# Nanobody design against Nocardia thioredoxin 1

Target, thioredoxin 1 from Nocardia: MIHTLLSAEDFRQALANNAKVVVYCQVERDPECQDIKKELDHLAEEHADISFFALDLETVRDAVGQELDDRVEPPSYYLFLDGKRIDVAHGAAQNLTTALNAHF

Starting nanobody, numbered sequentially rather than by an antibody scheme: DVQLQESGGGSVQAGGSLTLSCTASGLNVSSLRMGWYRQAPGKERELIATIVLDYYTKYKDSVQGRFIITRDNTGDNTKSTVTLQMNRLKPEDTAVYYCNTLRRSTNEETWGQGTRVTVSS

Folding the sequences together gives this model.
Amino acid sequence: MIHTLLSAEDFRQALANNAKVVVYCQVERDPECQDIKKELDHLAEEHADISFFALDLETVRDAVGQELDDRVEPPSYYLFLDGKRIDVAHGAAQNLTTALNAHF
Amino acid sequence: DVQLQESGGGSVQAGGSLTLSCTASGLNVSSLRMGWYRQAPGKERELIATIVLDYYTKYKDSVQGRFIITRDNTGDNTKSTVTLQMNRLKPEDTAVYYCNTLRRSTNEETWGQGTRVTVSS
Repeated sequence: MIHTLLSAEDFRQALANNAKVVVYCQVERDPECQDIKKELDHLAEEHADISFFALDLETVRDAVGQELDDRVEPPSYYLFLDGKRIDVAHGAAQNLTTALNAHF
Repeated sequence: DVQLQESGGGSVQAGGSLTLSCTASGLNVSSLRMGWYRQAPGKERELIATIVLDYYTKYKDSVQGRFIITRDNTGDNTKSTVTLQMNRLKPEDTAVYYCNTLRRSTNEETWGQGTRVTVSS
């Protein structure tokens, strides 16, 4: 199950409390992003050592330009290890799988 | 499933402006990433502008500030029209411009037939 982050503070706590983190940056009103989120639920089950979170770019604006890049193309997947960003992937969930295999 | 209809293009002198239009028709087309690639003679096709939904835009550096992509979606999500306003055109902008859509959940792409733009000095 992927937990939703509701603020930049939630984002910082997710990084502080977990070694391997994926943040799925989406637009919740976009059906394509919801279809991808379903695929991510399966990836999260397959990777118990990775903490998966979702973030809605339209409602969590305070993360943009601080914890995230100044401009974030939805959908994006930000990968963190021990609080440090190590990669960013975009597009279909397959691209996240590729990034996970390369880093984790 | 996604059908594209392109319009616009033509010839203009350097410094001029042109507008390209692309309408996507089909199921849930408002969710598609849409944009333009261009291909000059003897060169590889390059991505120049994209738009996601009706707000996120990205441009290749060489067109940033001169080209503006905008989007208009129907309320039932069966048609989406993107417009590329091309200002301060240079001879190096001469190319065939292809409308492109990407369904991000499946990686499925659709390509337009191409629209020729010629900028003379």

All structures and outcomes here are computed predictions, and none comes from an experiment.

## Design 1: S105T and N107F

Both substitutions fall in the binder's CDR3, where Ser105 hydrogen-bonds to target Glu32 and rests against Ile36, and Asn107 grazes target Ala92. Computed binding drops sharply from that of the starting design, which remains the incumbent. The binder cannot be placed reliably. Crowding by either larger side chain is one possible cause.

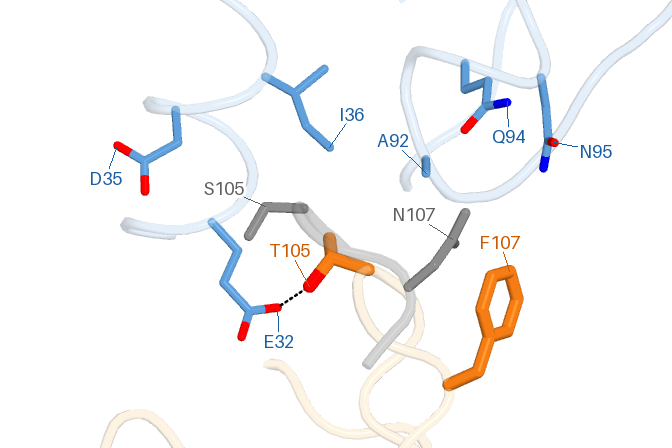
S105T and N107F near target Glu32, Ile36 and Ala92, with old side chains gray, new ones orange and target residues blue. Here and below, any dashes link polar atoms that lie close in one sampled model; a bond that most other predictions lack is treated as absent in the text.

## Design 2: Y56R and S105A

Tyr56 in CDR2 lies against target Pro74, while Ser105 hydrogen-bonds to target Glu32. The pair is predicted to impair binding and is dropped. No dependable pose emerges. Losing either the aromatic ring or the serine hydroxyl could be responsible.

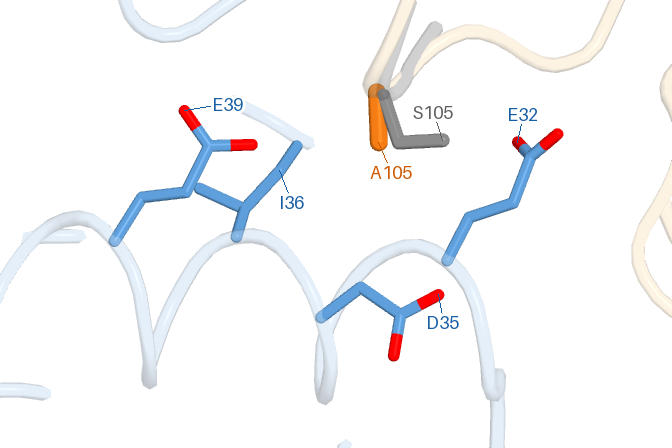
S105A beside target Glu32 and Ile36.

## Design 3: S31H and L53K

Ser31 in CDR1 hydrogen-bonds to target Asp30 and touches Glu32, and Leu53 in CDR2 covers target Val27 and Asp30. Computed binding goes down, so the incumbent stays. The binder's position is uncertain, though lysine may be a poor partner for the nonpolar valine.

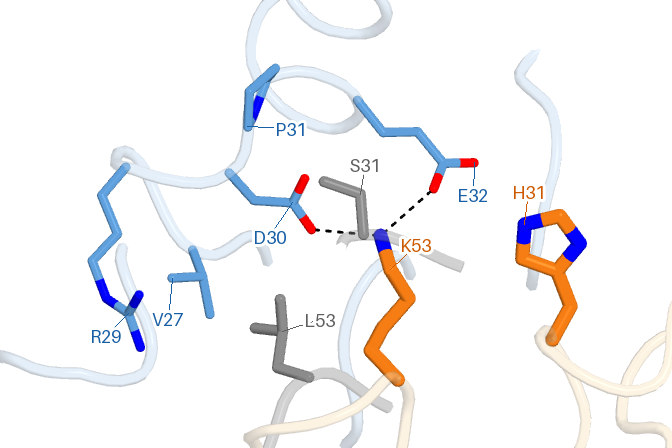
L53K and S31H near target Val27, Asp30 and Glu32.

## Design 4: Y56F and R103K

Tyr56 contacts target Pro74, and Arg103 in CDR3 forms a salt bridge with target Glu32. Computed binding goes up, and this design becomes the incumbent.

Phe56 touches target Val27, Val72, Glu73 and Pro74, and Lys103 preserves the salt bridge. Binder Arg104 gains contacts with target Glu32, although binder Asp54 loses its bridge to target Arg29. Without its hydroxyl, the ring may settle better into this largely nonpolar patch, but neither substitution is tested alone.

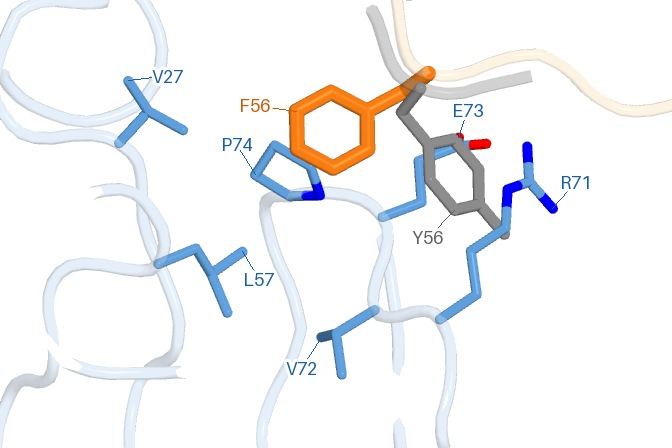
Y56F among target Val27, Val72, Glu73 and Pro74.

## Design 5: Y55F and F56L

In CDR2, Tyr55 hydrogen-bonds to target Glu58, and Phe56 fills the patch around target Val72 and Pro74. These substitutions are predicted to impair binding and are not kept.

The pose shifts, taking Phe55 to target Arg61 and Val64, and Leu56 to target Val64 and Val72. Binder Arg104 loses its salt bridge to target Asp30. The hydroxyl and the ring that were removed may both help hold the binder in register.

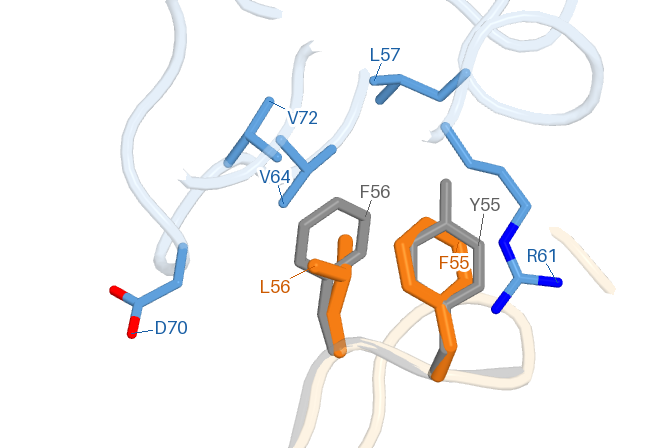
F56L and Y55F near target Arg61, Val64 and Val72, with the old binder laid onto the new pose.

## Design 6: V52L and Y55F

Val52 in CDR2 sits against target Glu73, and Tyr55 bonds to target Glu58. A large fall in computed binding leaves the incumbent in place. With no trustworthy pose, the cause is unclear, but phenylalanine cannot supply the tyrosine's hydrogen bond.

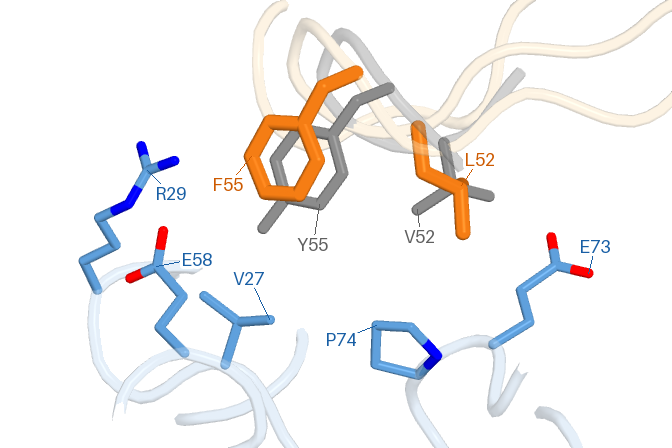
Y55F and V52L near target Glu58, Glu73 and Pro74.

## Design 7: S105G and N107S

Ser105 engages target Glu32 and Ile36, whereas Asn107 only brushes target Ala92. Computed binding goes far down, and the design is set aside. Its pose is unresolved. Glycine, like threonine and alanine before it, may fail to reproduce the fit of Ser105, though each comes with a second substitution.

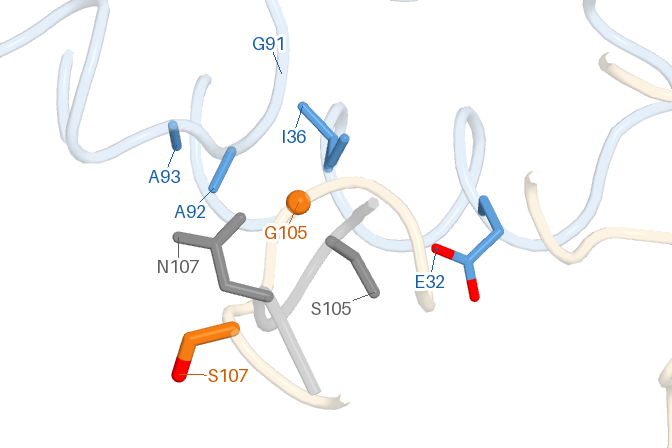
S105G and N107S near target Glu32, Ile36 and Ala92, with the variant laid onto the earlier design's pose.

## Design 8: S31G and R104S

Ser31 now only skims target Asp30, Pro31 and Glu32. Arg104 in CDR3 forms a salt bridge with target Asp30, hydrogen-bonds to Glu32 and the backbones of Pro74 and Ala92, and lies against Pro75. The pair is predicted to impair binding severely and is discarded. No convincing complex forms, plausibly because serine has neither arginine's reach nor its charge.

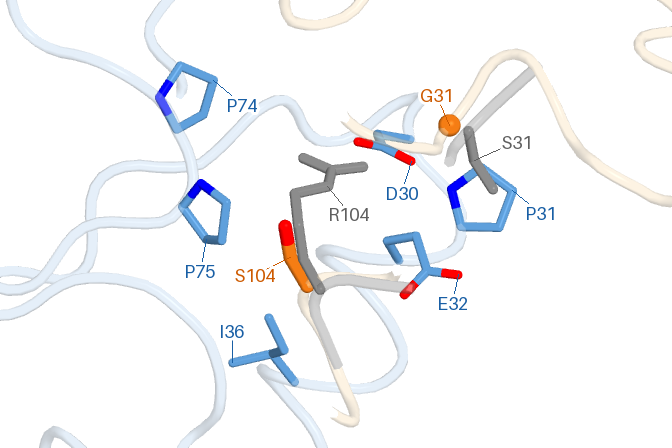
R104S and S31G near target Asp30, Glu32 and Pro74.

## Design 9: S31T and L53K

Ser31 sits at the edge of the interface, and Leu53 lies over target Val27 and Asp30. Computed binding goes down, and the incumbent holds.

Thr31 makes no lasting contact. Lys53 forms salt bridges with target Asp30 and Glu32, but the pose moves, and binder Tyr55 loses target Glu58 while binder Phe56 loses target Val72. The new charge pairs apparently do not repay the disturbed fit.

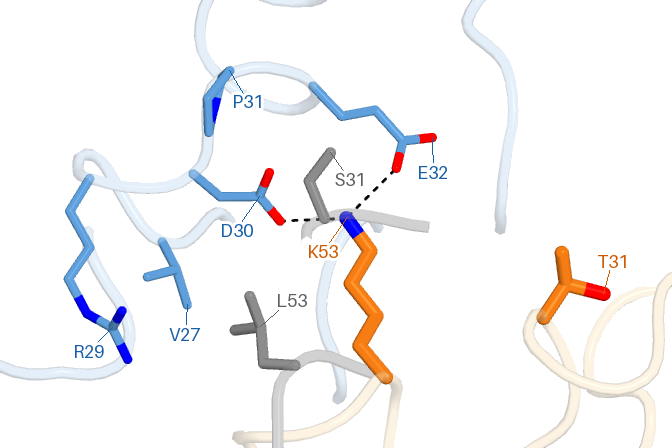
L53K and S31T beside target Val27, Asp30 and Glu32.

## Design 10: F56S and R104Y

Phe56 covers the target's Val27, Val72 and Pro74 patch, and Arg104 links target Asp30 to the Pro74 backbone. The predicted result is a steep loss of binding, so neither change is retained. The binder finds no settled position, probably because both central side chains are gone.

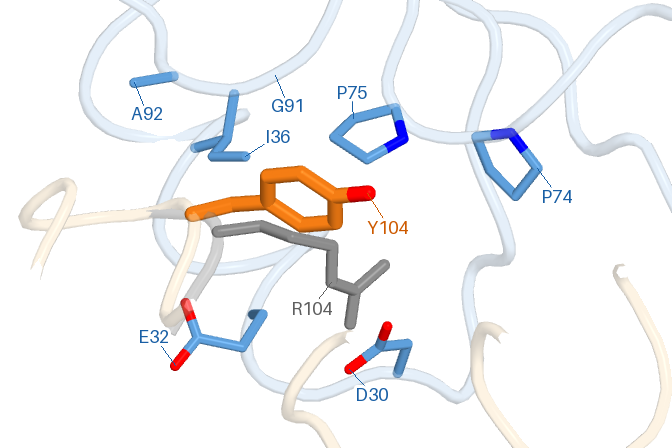
R104Y near target Asp30, Pro74 and Pro75.

## Design 11: V52R and R104I

Val52 touches target Glu73, while Arg104 holds target Asp30 and the Pro74 backbone. Computed binding falls, and the incumbent is unchanged.

Ile104 rests against target Pro75 and Gly91. Arg52 takes over both the Asp30 salt bridge and the Pro74 hydrogen bond, which may soften the loss. This suggests that the acidic site favors a positive group, even one arriving from another loop.

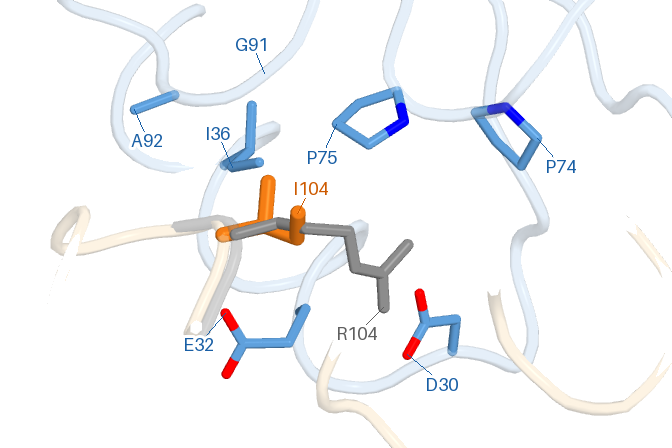
R104I near target Asp30, Pro75 and Gly91.

## Design 12: S31N and N107G

Both old residues are peripheral, with Ser31 just reaching target Asp30, Pro31 and Glu32, and Asn107 just reaching target Ala92. The pair is predicted to improve binding and gives a new incumbent.

Asn31 leans on target Pro31, Gly107 has no persistent partner, and binder Phe56 loses touch with target Glu73. The Pro31 contact may help, but these small differences do not clearly explain the gain.

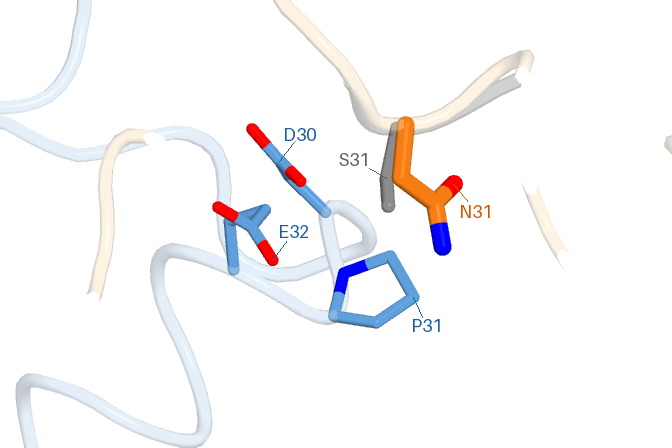
S31N beside target Asp30, Pro31 and Glu32.

## Design 13: Y55D and R104I

Tyr55 bonds to target Glu58, and Arg104 pairs with target Asp30. Computed binding goes down heavily, and the design is dropped. No reliable pose is found. Aspartate may repel Glu58, and this time there is no Arg52 to stand in for the missing charge.

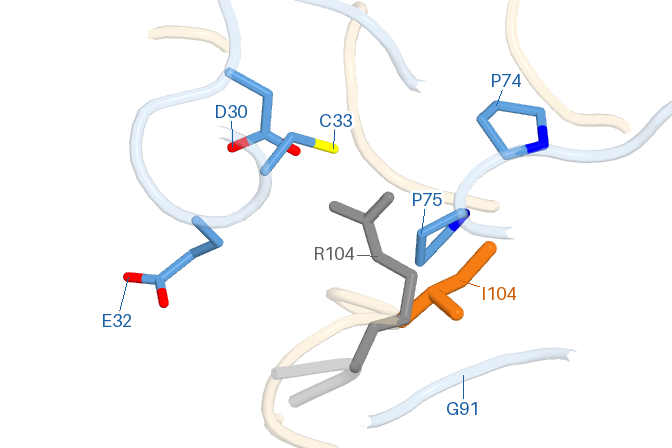
R104I near target Asp30, Glu32 and Pro74.

## Design 14: R33W and R104E

Arg33 in CDR1 lightly contacts target Glu73, and Arg104 sits by target Asp30 and Glu32. Predicted binding is much weaker, so the incumbent stands. The binder's placement is indeterminate. Removing two positive charges and adding a negative one probably suits this acidic surface poorly.

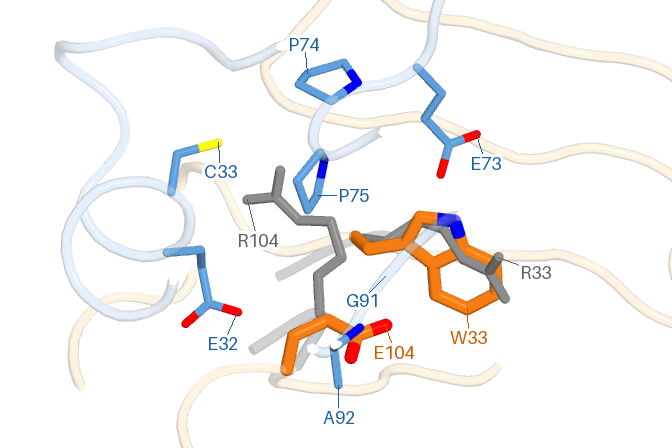
R104E and R33W near target Glu32, Glu73 and Pro74, with the variant laid onto the earlier design's pose.

## Design 15: F56W and G107N

In the incumbent, Phe56 touches target Val27 and Pro74, and Gly107 has no regular contact. Computed binding goes up substantially, and both substitutions are carried forward.

Trp56 spans target Leu57, Val72, Glu73 and Pro74. The restored Asn107 now lies against target Ala92 and hydrogen-bonds to its backbone and to Asn95. Binder Lys58 also gains a hydrogen bond to the backbone of target Asp70. Since Asn107 contributed little earlier, the larger ring may seat the binder so that these bonds can form, though the two effects cannot be separated.

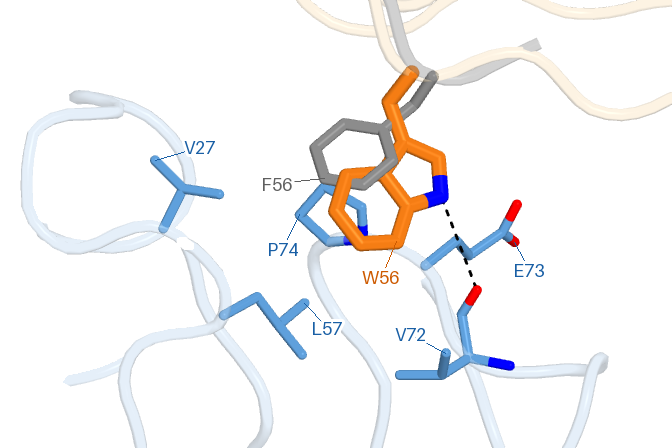
F56W among target Leu57, Val72, Glu73 and Pro74.

## Design 16: V52A and Y55F

Val52 now rests on target Pro74, and Tyr55 still bonds to target Glu58. The changes are predicted to impair binding greatly and are not adopted.

Ala52 falls out of contact, and Phe55 lies against target Arg29 and Glu58 without the hydrogen bond. Binder Leu53 loses target Val27, and binder Trp56 trades target Val72 for Val27. Small deletions thus seem able to unsettle much of CDR2.

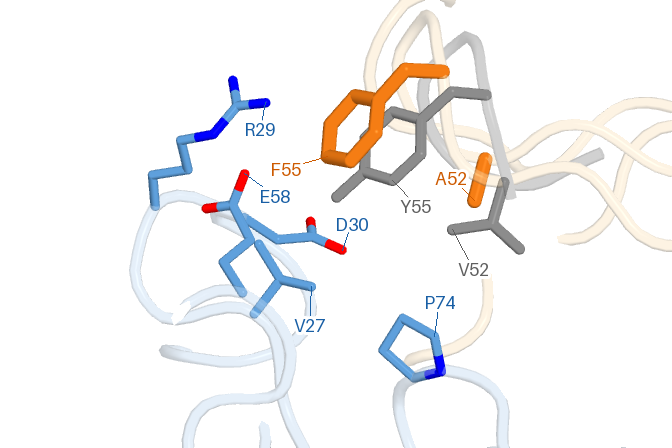
Y55F and V52A near target Arg29, Glu58 and Pro74.

## Design 17: Y55T and R104K

Tyr55 reaches target Glu58, and Arg104 binds both target Asp30 and the Pro74 backbone. Computed binding declines steeply, leaving the incumbent as it is.

Thr55 merely grazes target Arg29. Lys104 forms salt bridges with target Asp30 and Glu32 but lacks the hydrogen bond to Pro74. Charge alone may not replace arginine's branched set of hydrogen-bond donors, although the lost Glu58 bond could matter as much.

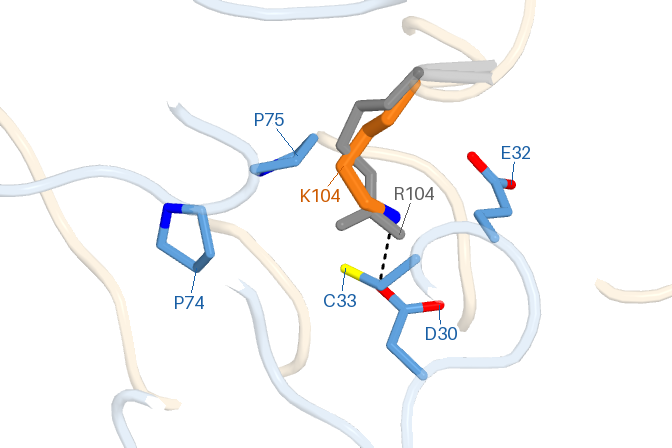
R104K near target Asp30, Glu32 and Pro74.

## Design 18: W56Y and N107D

Trp56 covers the patch between target Leu57 and Pro74, and Asn107 bonds to target Ala92 and Asn95. Computed binding goes down, and the design is not kept.

The binder adopts a different pose, with Tyr56 against target Val64, Gly65 and Asp70, and Asp107 out of steady contact. The smaller ring may anchor less well, and aspartate's side chain cannot donate hydrogen bonds as asparagine's does.

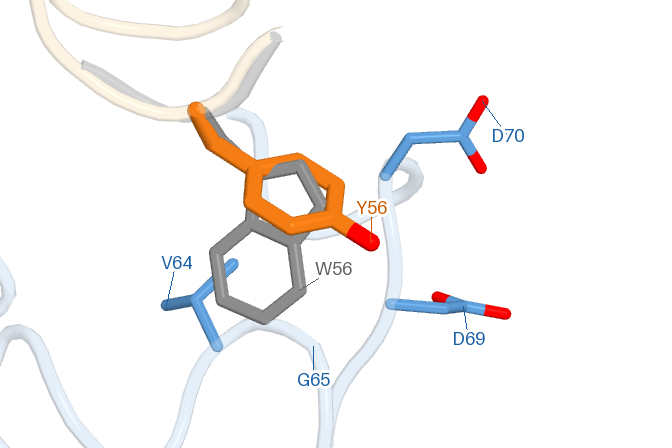
W56Y near target Val64, Gly65 and Asp70, with the old binder laid onto the new pose.

## Design 19: Y55E and R104E

Tyr55 and Arg104 each pair with a target acid, Glu58 and Asp30 respectively. These substitutions are predicted to impair binding markedly, and the incumbent remains.

Glu55 sits close to the like charge of target Glu58. Glu104 keeps the contact with target Pro75 and the backbone bond to Ala92, but loses the salt bridge. Repulsion at both sites is a likely explanation.

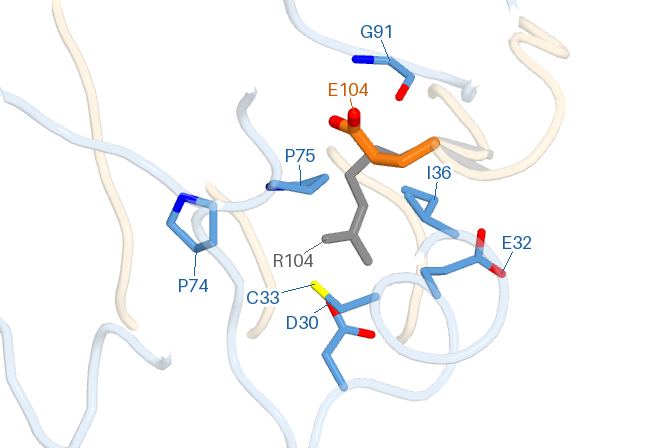
R104E near target Asp30, Glu32 and Pro75.

## What the predictions favor

The best overall is design 15, which carries S31N, Y56W and R103K and has far stronger computed binding than the start: DVQLQESGGGSVQAGGSLTLSCTASGLNVSNLRMGWYRQAPGKERELIATIVLDYWTKYKDSVQGRFIITRDNTGDNTKSTVTLQMNRLKPEDTAVYYCNTLKRSTNEETWGQGTRVTVSS

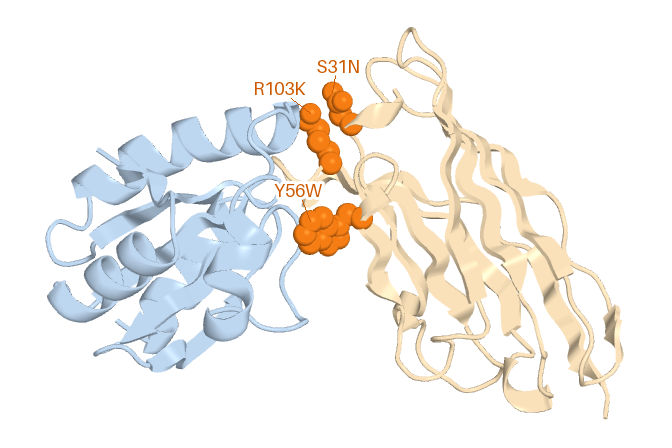
The final complex, with the target pale blue, the binder pale orange and side chains that differ from the start as orange spheres.

The predictions favor positive and hydrogen-bonding side chains opposite the target's Asp30 and Glu32. Binder Arg104 is central, joining this acidic site to the backbone of target Pro74 and Ala92, and every design that replaces it fares worse. Beside it, binder Lys103 and the small, polar Ser105 engage target Glu32.

The target's patch of Leu57, Val72 and Pro74 favors a large aromatic at binder position 56, with tryptophan in the best design. Binder Val52 and Leu53 add nonpolar contact with target Pro74 and Val27. At the edges, binder Tyr55 bonds to target Glu58, Lys58 to the backbone of target Asp70, and Asn107 to target Ala92 and Asn95, while binder Asn31 rests on target Pro31.

The models disfavor acidic residues at binder positions 55, 104 and 107, loss of the Tyr55 hydroxyl, a nonaromatic residue at 56, replacement of Ser105, and lysine at 53 despite its extra salt bridges. Because every design changes two residues, these preferences are inferred from pairs rather than established for single positions.